# Designing a minibinder against a Sphingobium glyoxalase family protein

The target is the glyoxalase/bleomycin resistance protein/dioxygenase from Sphingobium sp. MI1205.

Target sequence: MARSHAFYREVLGFEEGESLAIDDQYHALLGVTGSFSLRSQFLRLGGLVIELLDWSAMREESAGLLPLYRVGLTHLSFEVDDLDATLTKVTAFGGTVLHDSRSTFALPHMSGEVVFVTDPDGVRIELNAFPAPLYLGGRSANDEQGG

Starting binder sequence: RRPRPRRVFVGRAVELPDGSVAPYQILVADPDGNYRVLSVRVEDNRVVVRQSVDGEEFDVVYDPVRR

Backbone model:
Amino acid sequence: MARSHAFYREVLGFEEGESLAIDDQYHALLGVTGSFSLRSQFLRLGGLVIELLDWSAMREESAGLLPLYRVGLTHLSFEVDDLDATLTKVTAFGGTVLHDSRSTFALPHMSGEVVFVTDPDGVRIELNAFPAPLYLGGRSANDEQGG
Amino acid sequence: RRPRPRRVFVGRAVELPDGSVAPYQILVADPDGNYRVLSVRVEDNRVVVRQSVDGEEFDVVYDPVRR
């Protein structure tokens, strides 16, 4: 998926890894039947690896924006140095900024700004900017991020 | 030029024993290497994430939200 590659690379600083063509002999792994065409692209950010899947032979609409209370994985969250600069890149590389979600917060030990965006495929991403402090030892209260 | 995110988390929602839902987040990358998630558990109908920052361990507790 070329748009998603560029998004994660240019907006979030991921580096490209291997790209694989995956054919239909992997039905059981992928939980699908029938013929399909799939390309995977690995992306790396430090020790984090993600794999983007491009289903070229499958016809499916995006599920849209999934709610944060849906059981399961809900989003990725990234702390960034410059929120406005990052948001400009989100739009430039095919993402969507959920402007109504933009919020500020001030806690006794943490303050900052948060906003949700989507990648080009509608995956929910939380972007945070924290001026300080970032390492608050001894905390036992709820740690709230994005919301 | 290249953005350089500091910490990266994955957000999740989980169903608790009483049927309610709790959101929580876990760290998946810290380029400075100072932050670690040690365990995630459910205790007293809450999600408890034990973490270490600069060698100091503590719990972060996530309460259920209303449906």

All structures and outcomes described here are computed, not measured in experiments.

## The binder's first strand and the loop before it

Round 1 makes the binder substitutions Arg6Leu and Val8Ser. Arg6 pairs its backbone with target Glu79, while Val8 rests against target Leu48 and Phe78. Owing to these substitutions, the complex is predicted to weaken, and the starting design stays. The variant cannot be placed reliably on the target. Serine is probably too small and polar for that hydrophobic patch, although Arg6Leu may also contribute.

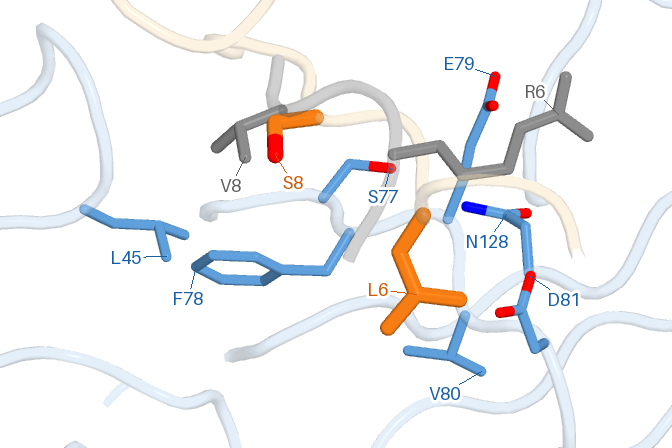
Arg6Leu and Val8Ser are laid onto the earlier pose near target Phe78 and Glu79, with old side chains gray, new ones orange and target residues blue. The close-ups each come from a single predicted structure, whose polar contacts are dashed; a bond that most other predictions lack is treated as absent in the text.

Round 2 tries Ala13Gly and Asp59Glu. Ala13 touches target Tyr69 and shares a backbone hydrogen bond with Gly72; Asp59 only grazes target Arg139 and Ser140. For this variant, predicted binding deteriorates, and it is dropped. No dependable pose emerges. Glycine removes a methyl group and loosens the backbone, which could destabilize the strand, but its effect is not isolated.

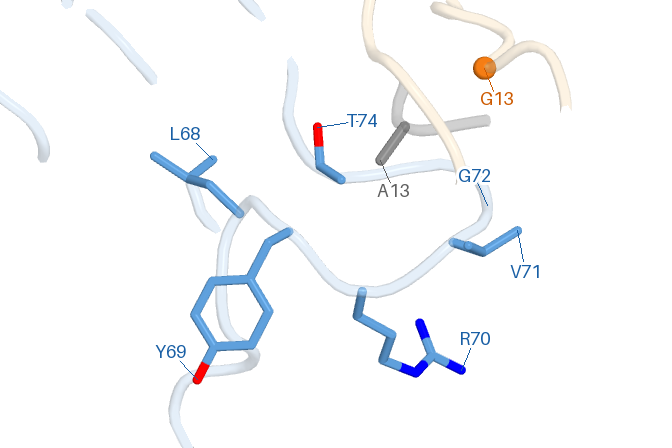
Ala13Gly is superimposed on the earlier pose beside target Tyr69 and Gly72.

Round 3 combines Arg1Glu and Val53Ser. The backbone of Arg1 hydrogen-bonds to target Lys89, and Val53 has no consistent partner. The variant is predicted to be about as good a binder as the starting design, which is retained. Glu1 only brushes Lys89, Ser53 stays unengaged, and binder Phe9 gains contact with target Ser77. The terminal hydrogen bond appears dispensable.

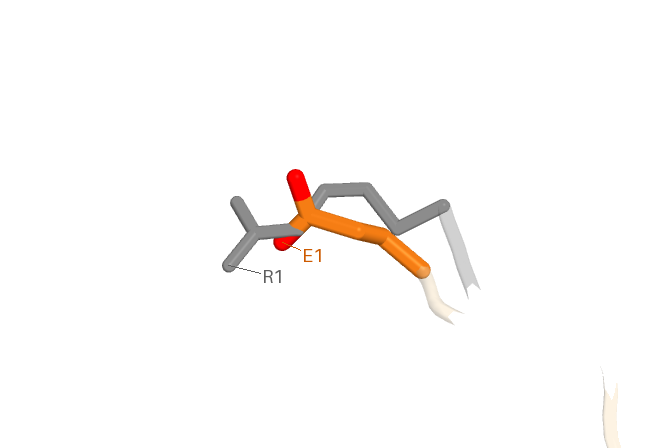
Arg1Glu is shown with no target residue near enough to draw.

Round 4 introduces Val8Leu and Tyr62Asn. Val8 lies against target Leu48 and Phe78, whereas Tyr62 makes no lasting contact. With these substitutions the modelled complex weakens, so neither is kept. The new pose is uncertain. Leucine is hydrophobic, but it is longer than valine and lacks the beta branching that favors strands. Alongside round 1, this suggests that shape matters here, though losing Tyr62 could instead disturb the binder's fold.

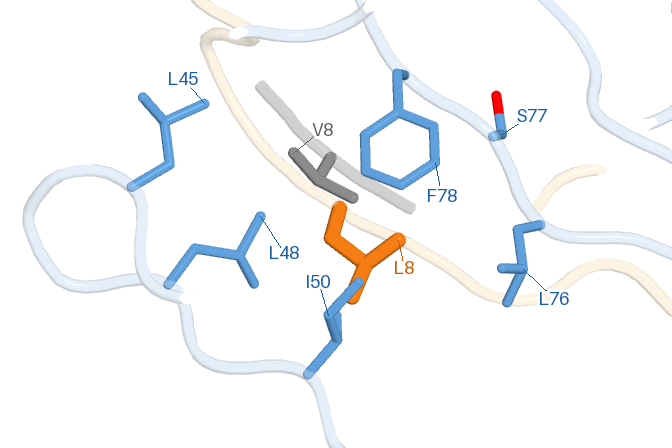
Val8Leu appears among target Leu48, Leu76 and Phe78.

Round 5 brings Gly11Ala and Arg12Ile. Gly11 forms backbone hydrogen bonds with target Thr74 and His75, and Arg12 leans on target Leu73. For this variant, predicted binding improves, making it the best design so far. The pose shifts: Ala11 keeps the hydrogen bonds and now nestles against His75, Ile12 still meets Leu73, and binder Val10 reaches target Leu76. Alanine probably steadies the strand, while isoleucine suits both a strand and a leucine neighbor. Either or both could supply the gain.

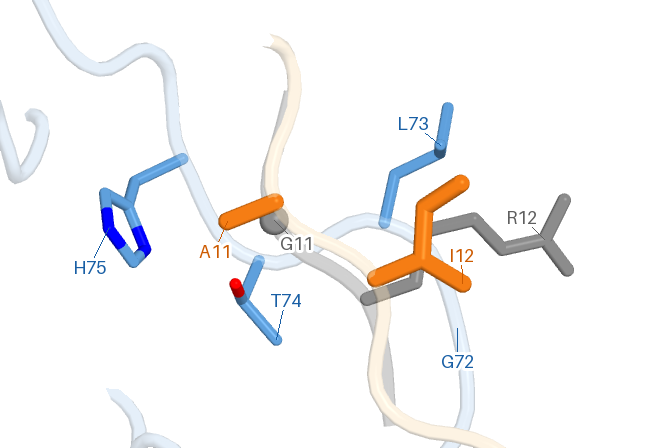
Gly11Ala and Arg12Ile lie alongside target Leu73, Thr74 and His75.

Round 6 adds Arg1His and Pro5Val to that design. Arg1 has its backbone bond to target Lys89, and Pro5 sits among target Leu12, Leu45 and Phe78. The variant is predicted to be a better binder than the best design so far, and both substitutions carry forward. In a shifted pose, His1 disengages and Val5 occupies the same hydrophobic patch. Binder Pro3 leaves target Val11 and Leu12 for Ala85 and Lys89, while binder Arg2 comes near the like charge of Lys89. Releasing proline's backbone constraint may let the loop settle better, although Arg1His could share the credit.

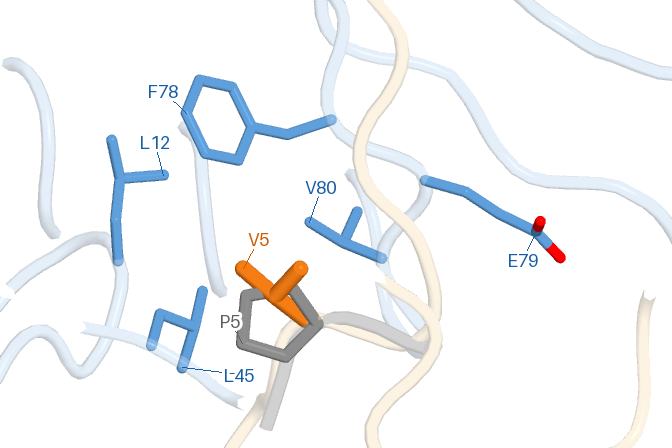
Pro5Val is framed by target Leu12, Leu45 and Phe78.

## The paired strands and their flanks

Round 7 tests Phe9Met and Val61Ala. Phe9 pairs its backbone with target Ser77; Val61 has no regular contact. Owing to this pair, the complex is expected to weaken, and the round 6 design stands. Met9 keeps the backbone bond and presses against Ser77, Ala61 skims target Gln145, and the pose shifts, taking binder Val21 from target Tyr69 to Val71. These contacts do not clearly explain the loss.

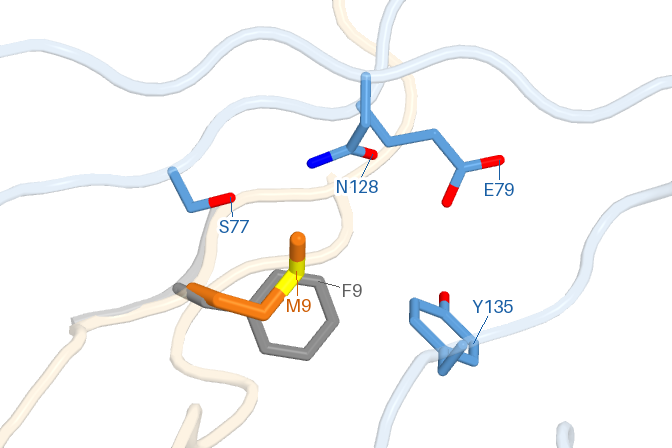
Phe9Met is shown with target Ser77, Asn128 and Tyr135.

Round 8 makes Glu57Asn and Val61Ile in the binder's fifth strand, where neither residue consistently meets the target. Predicted binding persists essentially unchanged, and the substitutions are not adopted. The new residues are equally unengaged, which probably explains the tolerance.

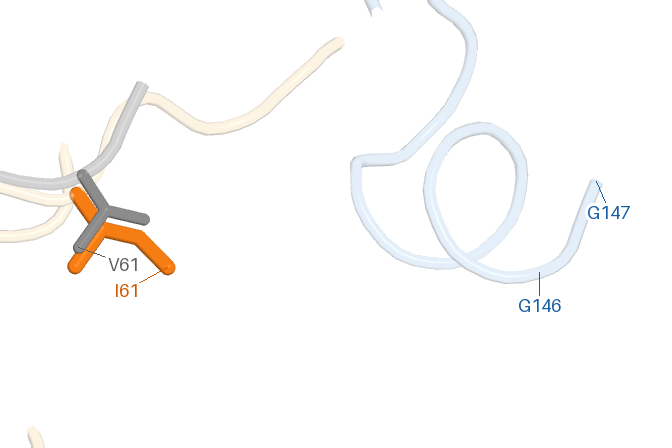
Val61Ile is drawn with target Gly146 and Gly147.

Round 9 pairs Arg6Trp with Glu15Tyr. In the current pose, Arg6 makes a backbone bond and a salt bridge with target Glu79 and also touches Asp81. Glu15 only grazes target Val71. The variant is predicted to be a far worse binder than the best design so far and is discarded. Its placement is unresolved, but a bulky, neutral ring plausibly suits this acidic site much less than a flexible, positive side chain. Glu15Tyr may add to the cost.

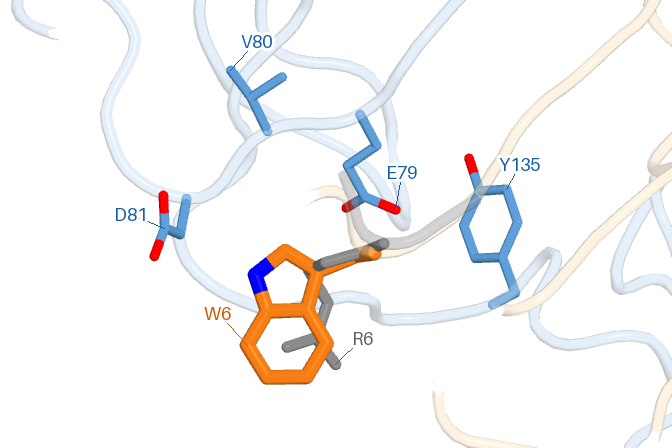
Arg6Trp appears beside target Glu79, Val80 and Asp81.

Round 10 tries Ile26Thr and Pro31Leu. Ile26, in the second strand, has no stable target contact, and the loop residue Pro31 just reaches target Gly46. Owing to these substitutions, the modelled complex strengthens, and this becomes the best design so far. Leu31 rests on target Leu45, while Thr26 remains unengaged. Binder Arg6 and Val21 gain contact with target Val80 and Val71, respectively, and binder Arg2 no longer sits near target Lys89. Wider hydrophobic coverage by Leu31 is a likely reason, though it is not tested alone.

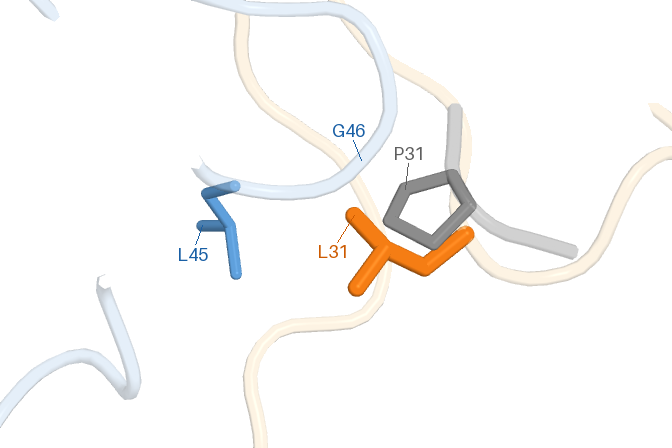
Pro31Leu is shown next to target Leu45 and Gly46.

Round 11 introduces Val5Thr and Ala13Pro. Val5 contacts target Leu12, Leu45 and Phe78; Ala13 touches target Tyr69 and bonds to the Gly72 backbone. For this variant, computed binding deteriorates, so it is set aside. Thr5 hydrogen-bonds to the Leu12 backbone but keeps its packing only with Leu45. Pro13 retains alanine's contacts and adds target Arg70 and Thr74, while target Leu73 exchanges binder Ile12 for Val10. A hydroxyl in a hydrophobic patch, or a proline straining the strand, could outweigh the added contacts.

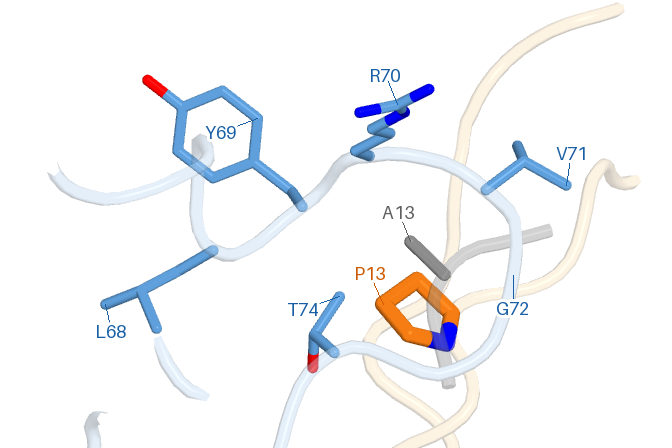
Ala13Pro sits near target Tyr69, Arg70 and Thr74.

## The binder's outer sheet

Round 12 makes Gln51Glu in the fourth strand and Asp63Lys in a loop, both at positions without a consistent target partner. The variant is expected to bind about as well as the best design so far, which stays. Neither new residue engages the target, so the altered charges probably have little to act on.

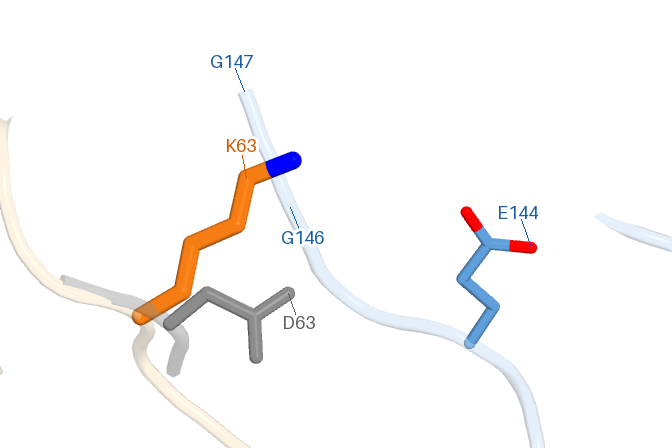
Asp63Lys is drawn with target Glu144, Gly146 and Gly147.

Round 13 combines Tyr35Gln and Val53Ser. Tyr35 has no lasting target contact, but Val53 by now lies against target Tyr135. With this pair, the predicted complex weakens, and neither is kept. Ser53 loses Tyr135, binder Arg6 and Val65 lose target Val80 and Tyr69, respectively, and binder Arg2 again approaches target Lys89. Val53Ser is tolerated in round 3, when valine has no contact to lose, so its cost may depend on the pose. Tyr35Gln could also unsettle the binder's own sheet.

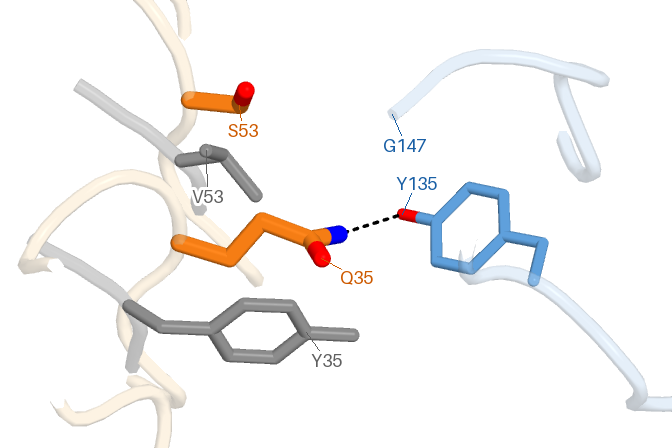
Val53Ser and Tyr35Gln appear with target Tyr135 and Gly147, the old binder laid onto the new pose.

Round 14 tests Ala22Val, in the second strand, with Asp63Lys. Neither original residue regularly touches the target. Modelled binding remains about the same, and the round 10 design is retained. Both new side chains stay out of contact, and an added touch between binder Val8 and target Leu76 brings no evident benefit.

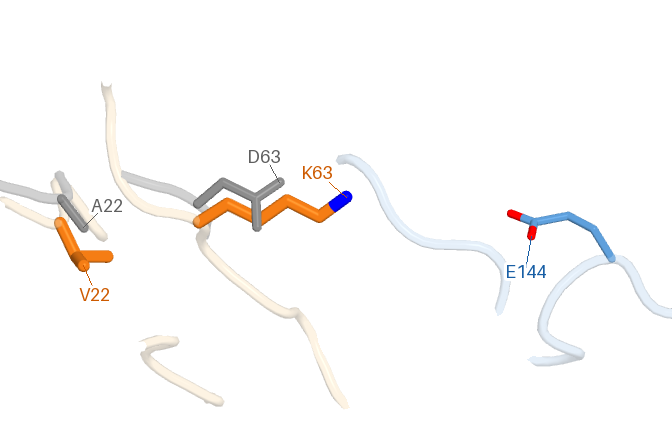
Asp63Lys and Ala22Val are shown with target Glu144.

Round 15 pairs Asp63Lys with Pro23Gly, again changing residues that lack a steady partner. The variant is predicted to match the best design so far and is not adopted. Neither substitution creates a contact. Binder Pro3 loses target Thr86 and binder Val65 loses target Tyr69, suggesting that these peripheral contacts contribute little.

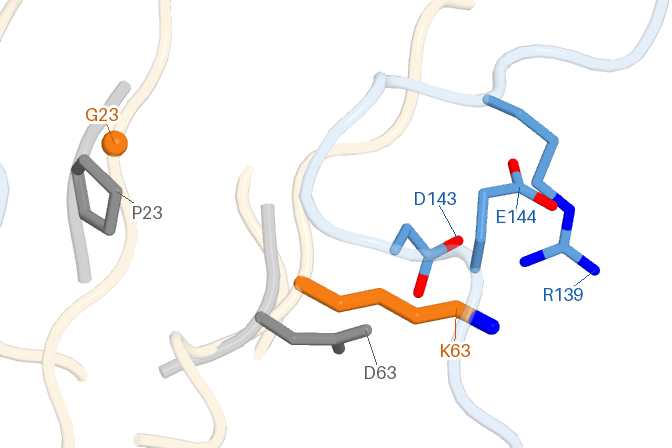
Asp63Lys and Pro23Gly appear with target Arg139, Asp143 and Glu144.

## Around target Phe78 and Glu79

Round 16 brings Arg6Lys and Val53Trp. Arg6 lies along target Glu79, Val80 and Asp81, with a backbone bond and salt bridge to Glu79; Val53 touches target Tyr135. After these substitutions, the complex is predicted to hold as before, and the best design so far stays. Lys6 reproduces arginine's interactions, consistent with a preference for a long, positive side chain. Trp53 trades Tyr135 for target Met110, Pro131 and Leu134, and binder Phe9 gains target Pro133. Unlike serine, tryptophan may replace the packing it gives up.

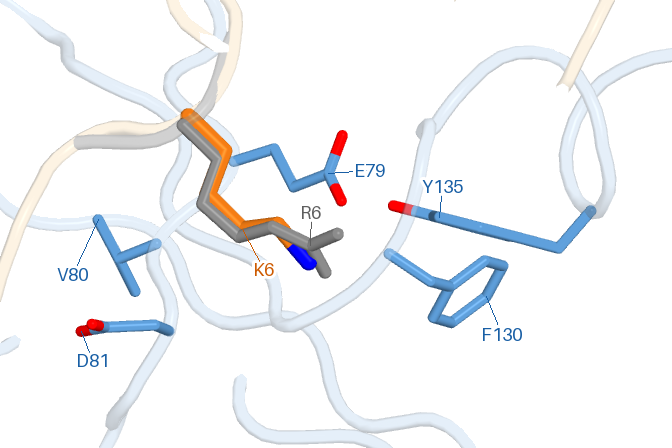
Arg6Lys lies beside target Glu79, Val80 and Asp81.

Round 17 tries Arg7Tyr and Val8Leu. Arg7 holds target Glu79 through a backbone bond, packing and a salt bridge, while Val8 meets target Leu48 and Phe78. For this variant, predicted binding deteriorates sharply, and it is rejected. No trustworthy pose is available. The drop exceeds that of round 4, which also includes Val8Leu, so removing the positive charge probably adds a penalty, although the parent designs differ.

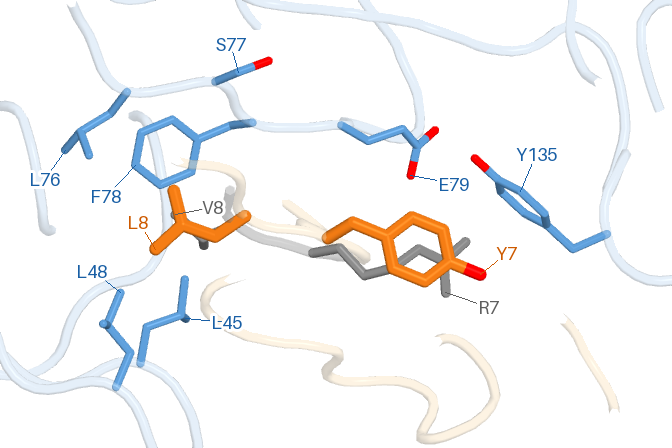
Arg7Tyr and Val8Leu are shown among target Leu48, Phe78 and Glu79.

Round 18 introduces Val5Trp and Ala13Trp. Val5 sits among target Leu12, Leu45 and Phe78, and Ala13 engages target Tyr69 and Gly72. The variant is predicted to be a far worse binder than the best design so far and is dropped. Both tryptophans spread over more of the target, hydrogen-bonding to the backbones of its Leu12 and Leu68, respectively. However, the pose shifts. Binder Pro3 loses target Ala85 and Thr86, while binder Arg4 trades its bond to target Asp81 for one to Glu10 and nears the positive Lys89. The large rings probably push the binder out of its preferred alignment.

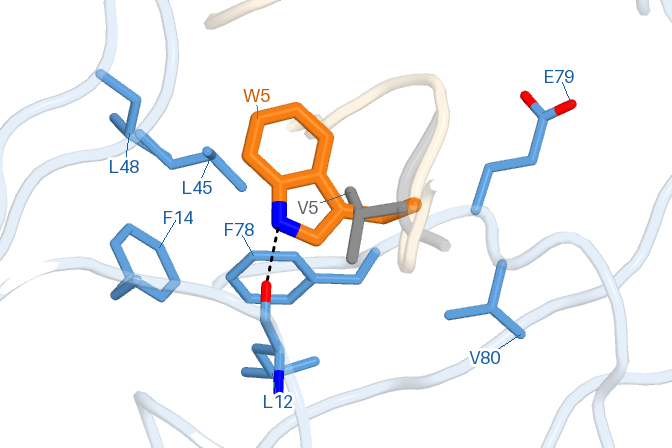
Val5Trp is surrounded by target Leu12, Leu45, Leu48 and Phe78.

Round 19 makes Arg7Glu and Asp59Gln. Arg7 has its backbone bond and salt bridge with target Glu79, whereas Asp59 now has no regular contact. Owing to these substitutions, the modelled complex weakens greatly, and neither is kept. The new contacts cannot be assigned reliably. Repulsion between binder Glu7 and target Glu79 is the likeliest cause, and round 17 also points to a need for positive charge here.

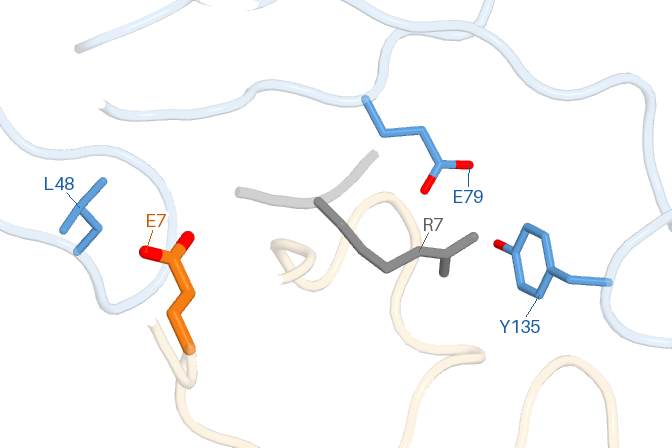
Arg7Glu is overlaid on the earlier pose near target Leu48, Glu79 and Tyr135.

## The whole interface

The best design overall comes from round 10. It carries Arg1His, Pro5Val, Gly11Ala, Arg12Ile, Ile26Thr and Pro31Leu, and it is predicted to bind far better than the starting design, with a confidently modelled interface.

Final binder sequence: HRPRVRRVFVAIAVELPDGSVAPYQTLVADLDGNYRVLSVRVEDNRVVVRQSVDGEEFDVVYDPVRR

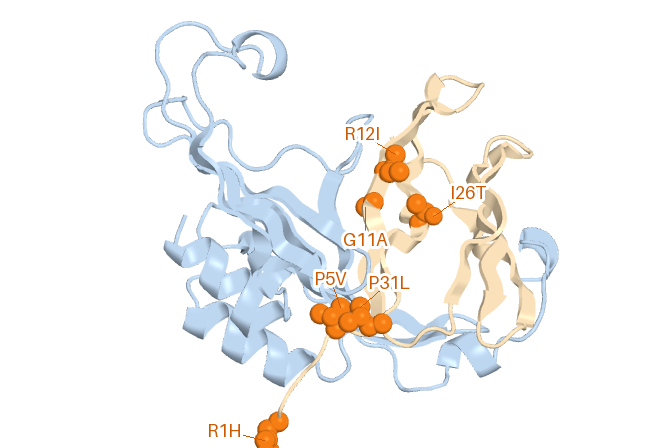
The final complex shows the target in pale blue and the binder in pale orange, with side chains that differ from the start as orange spheres.

The predictions favor a binder whose residues 4 to 13 run alongside the target from Asp81 to Gly72, joined by backbone hydrogen bonds. Because substitutions come in pairs, the preferences at single positions are inferences. Binder positions 6 and 7 favor positive side chains beside target Glu79: arginine or lysine at 6, and arginine at 7. Positions 5 and 8 favor compact, hydrophobic valines against target Leu12, Leu45, Leu48 and Phe78, with binder Leu31 extending the coverage of Leu45.

Farther along, the favored strand keeps Phe9 and Val10, places alanine at 11 and 13 against target His75 and Tyr69, and offers isoleucine at 12 to target Leu73. Binder Val21 and Val28 add flanking contacts, Gln25 hydrogen-bonds to target Glu126, and position 53 appears to prefer a hydrophobic side chain. The changes tried at binder positions 22, 23, 51, 57 and 63 make little predicted difference.

The predictions argue against removing the positive charge at 6 or 7, putting polar or oversized side chains at 5 or 8, and replacing Ala13 with glycine, proline or tryptophan. They favor side chains that fit while preserving the strand pairing, even over larger ones that touch more of the target.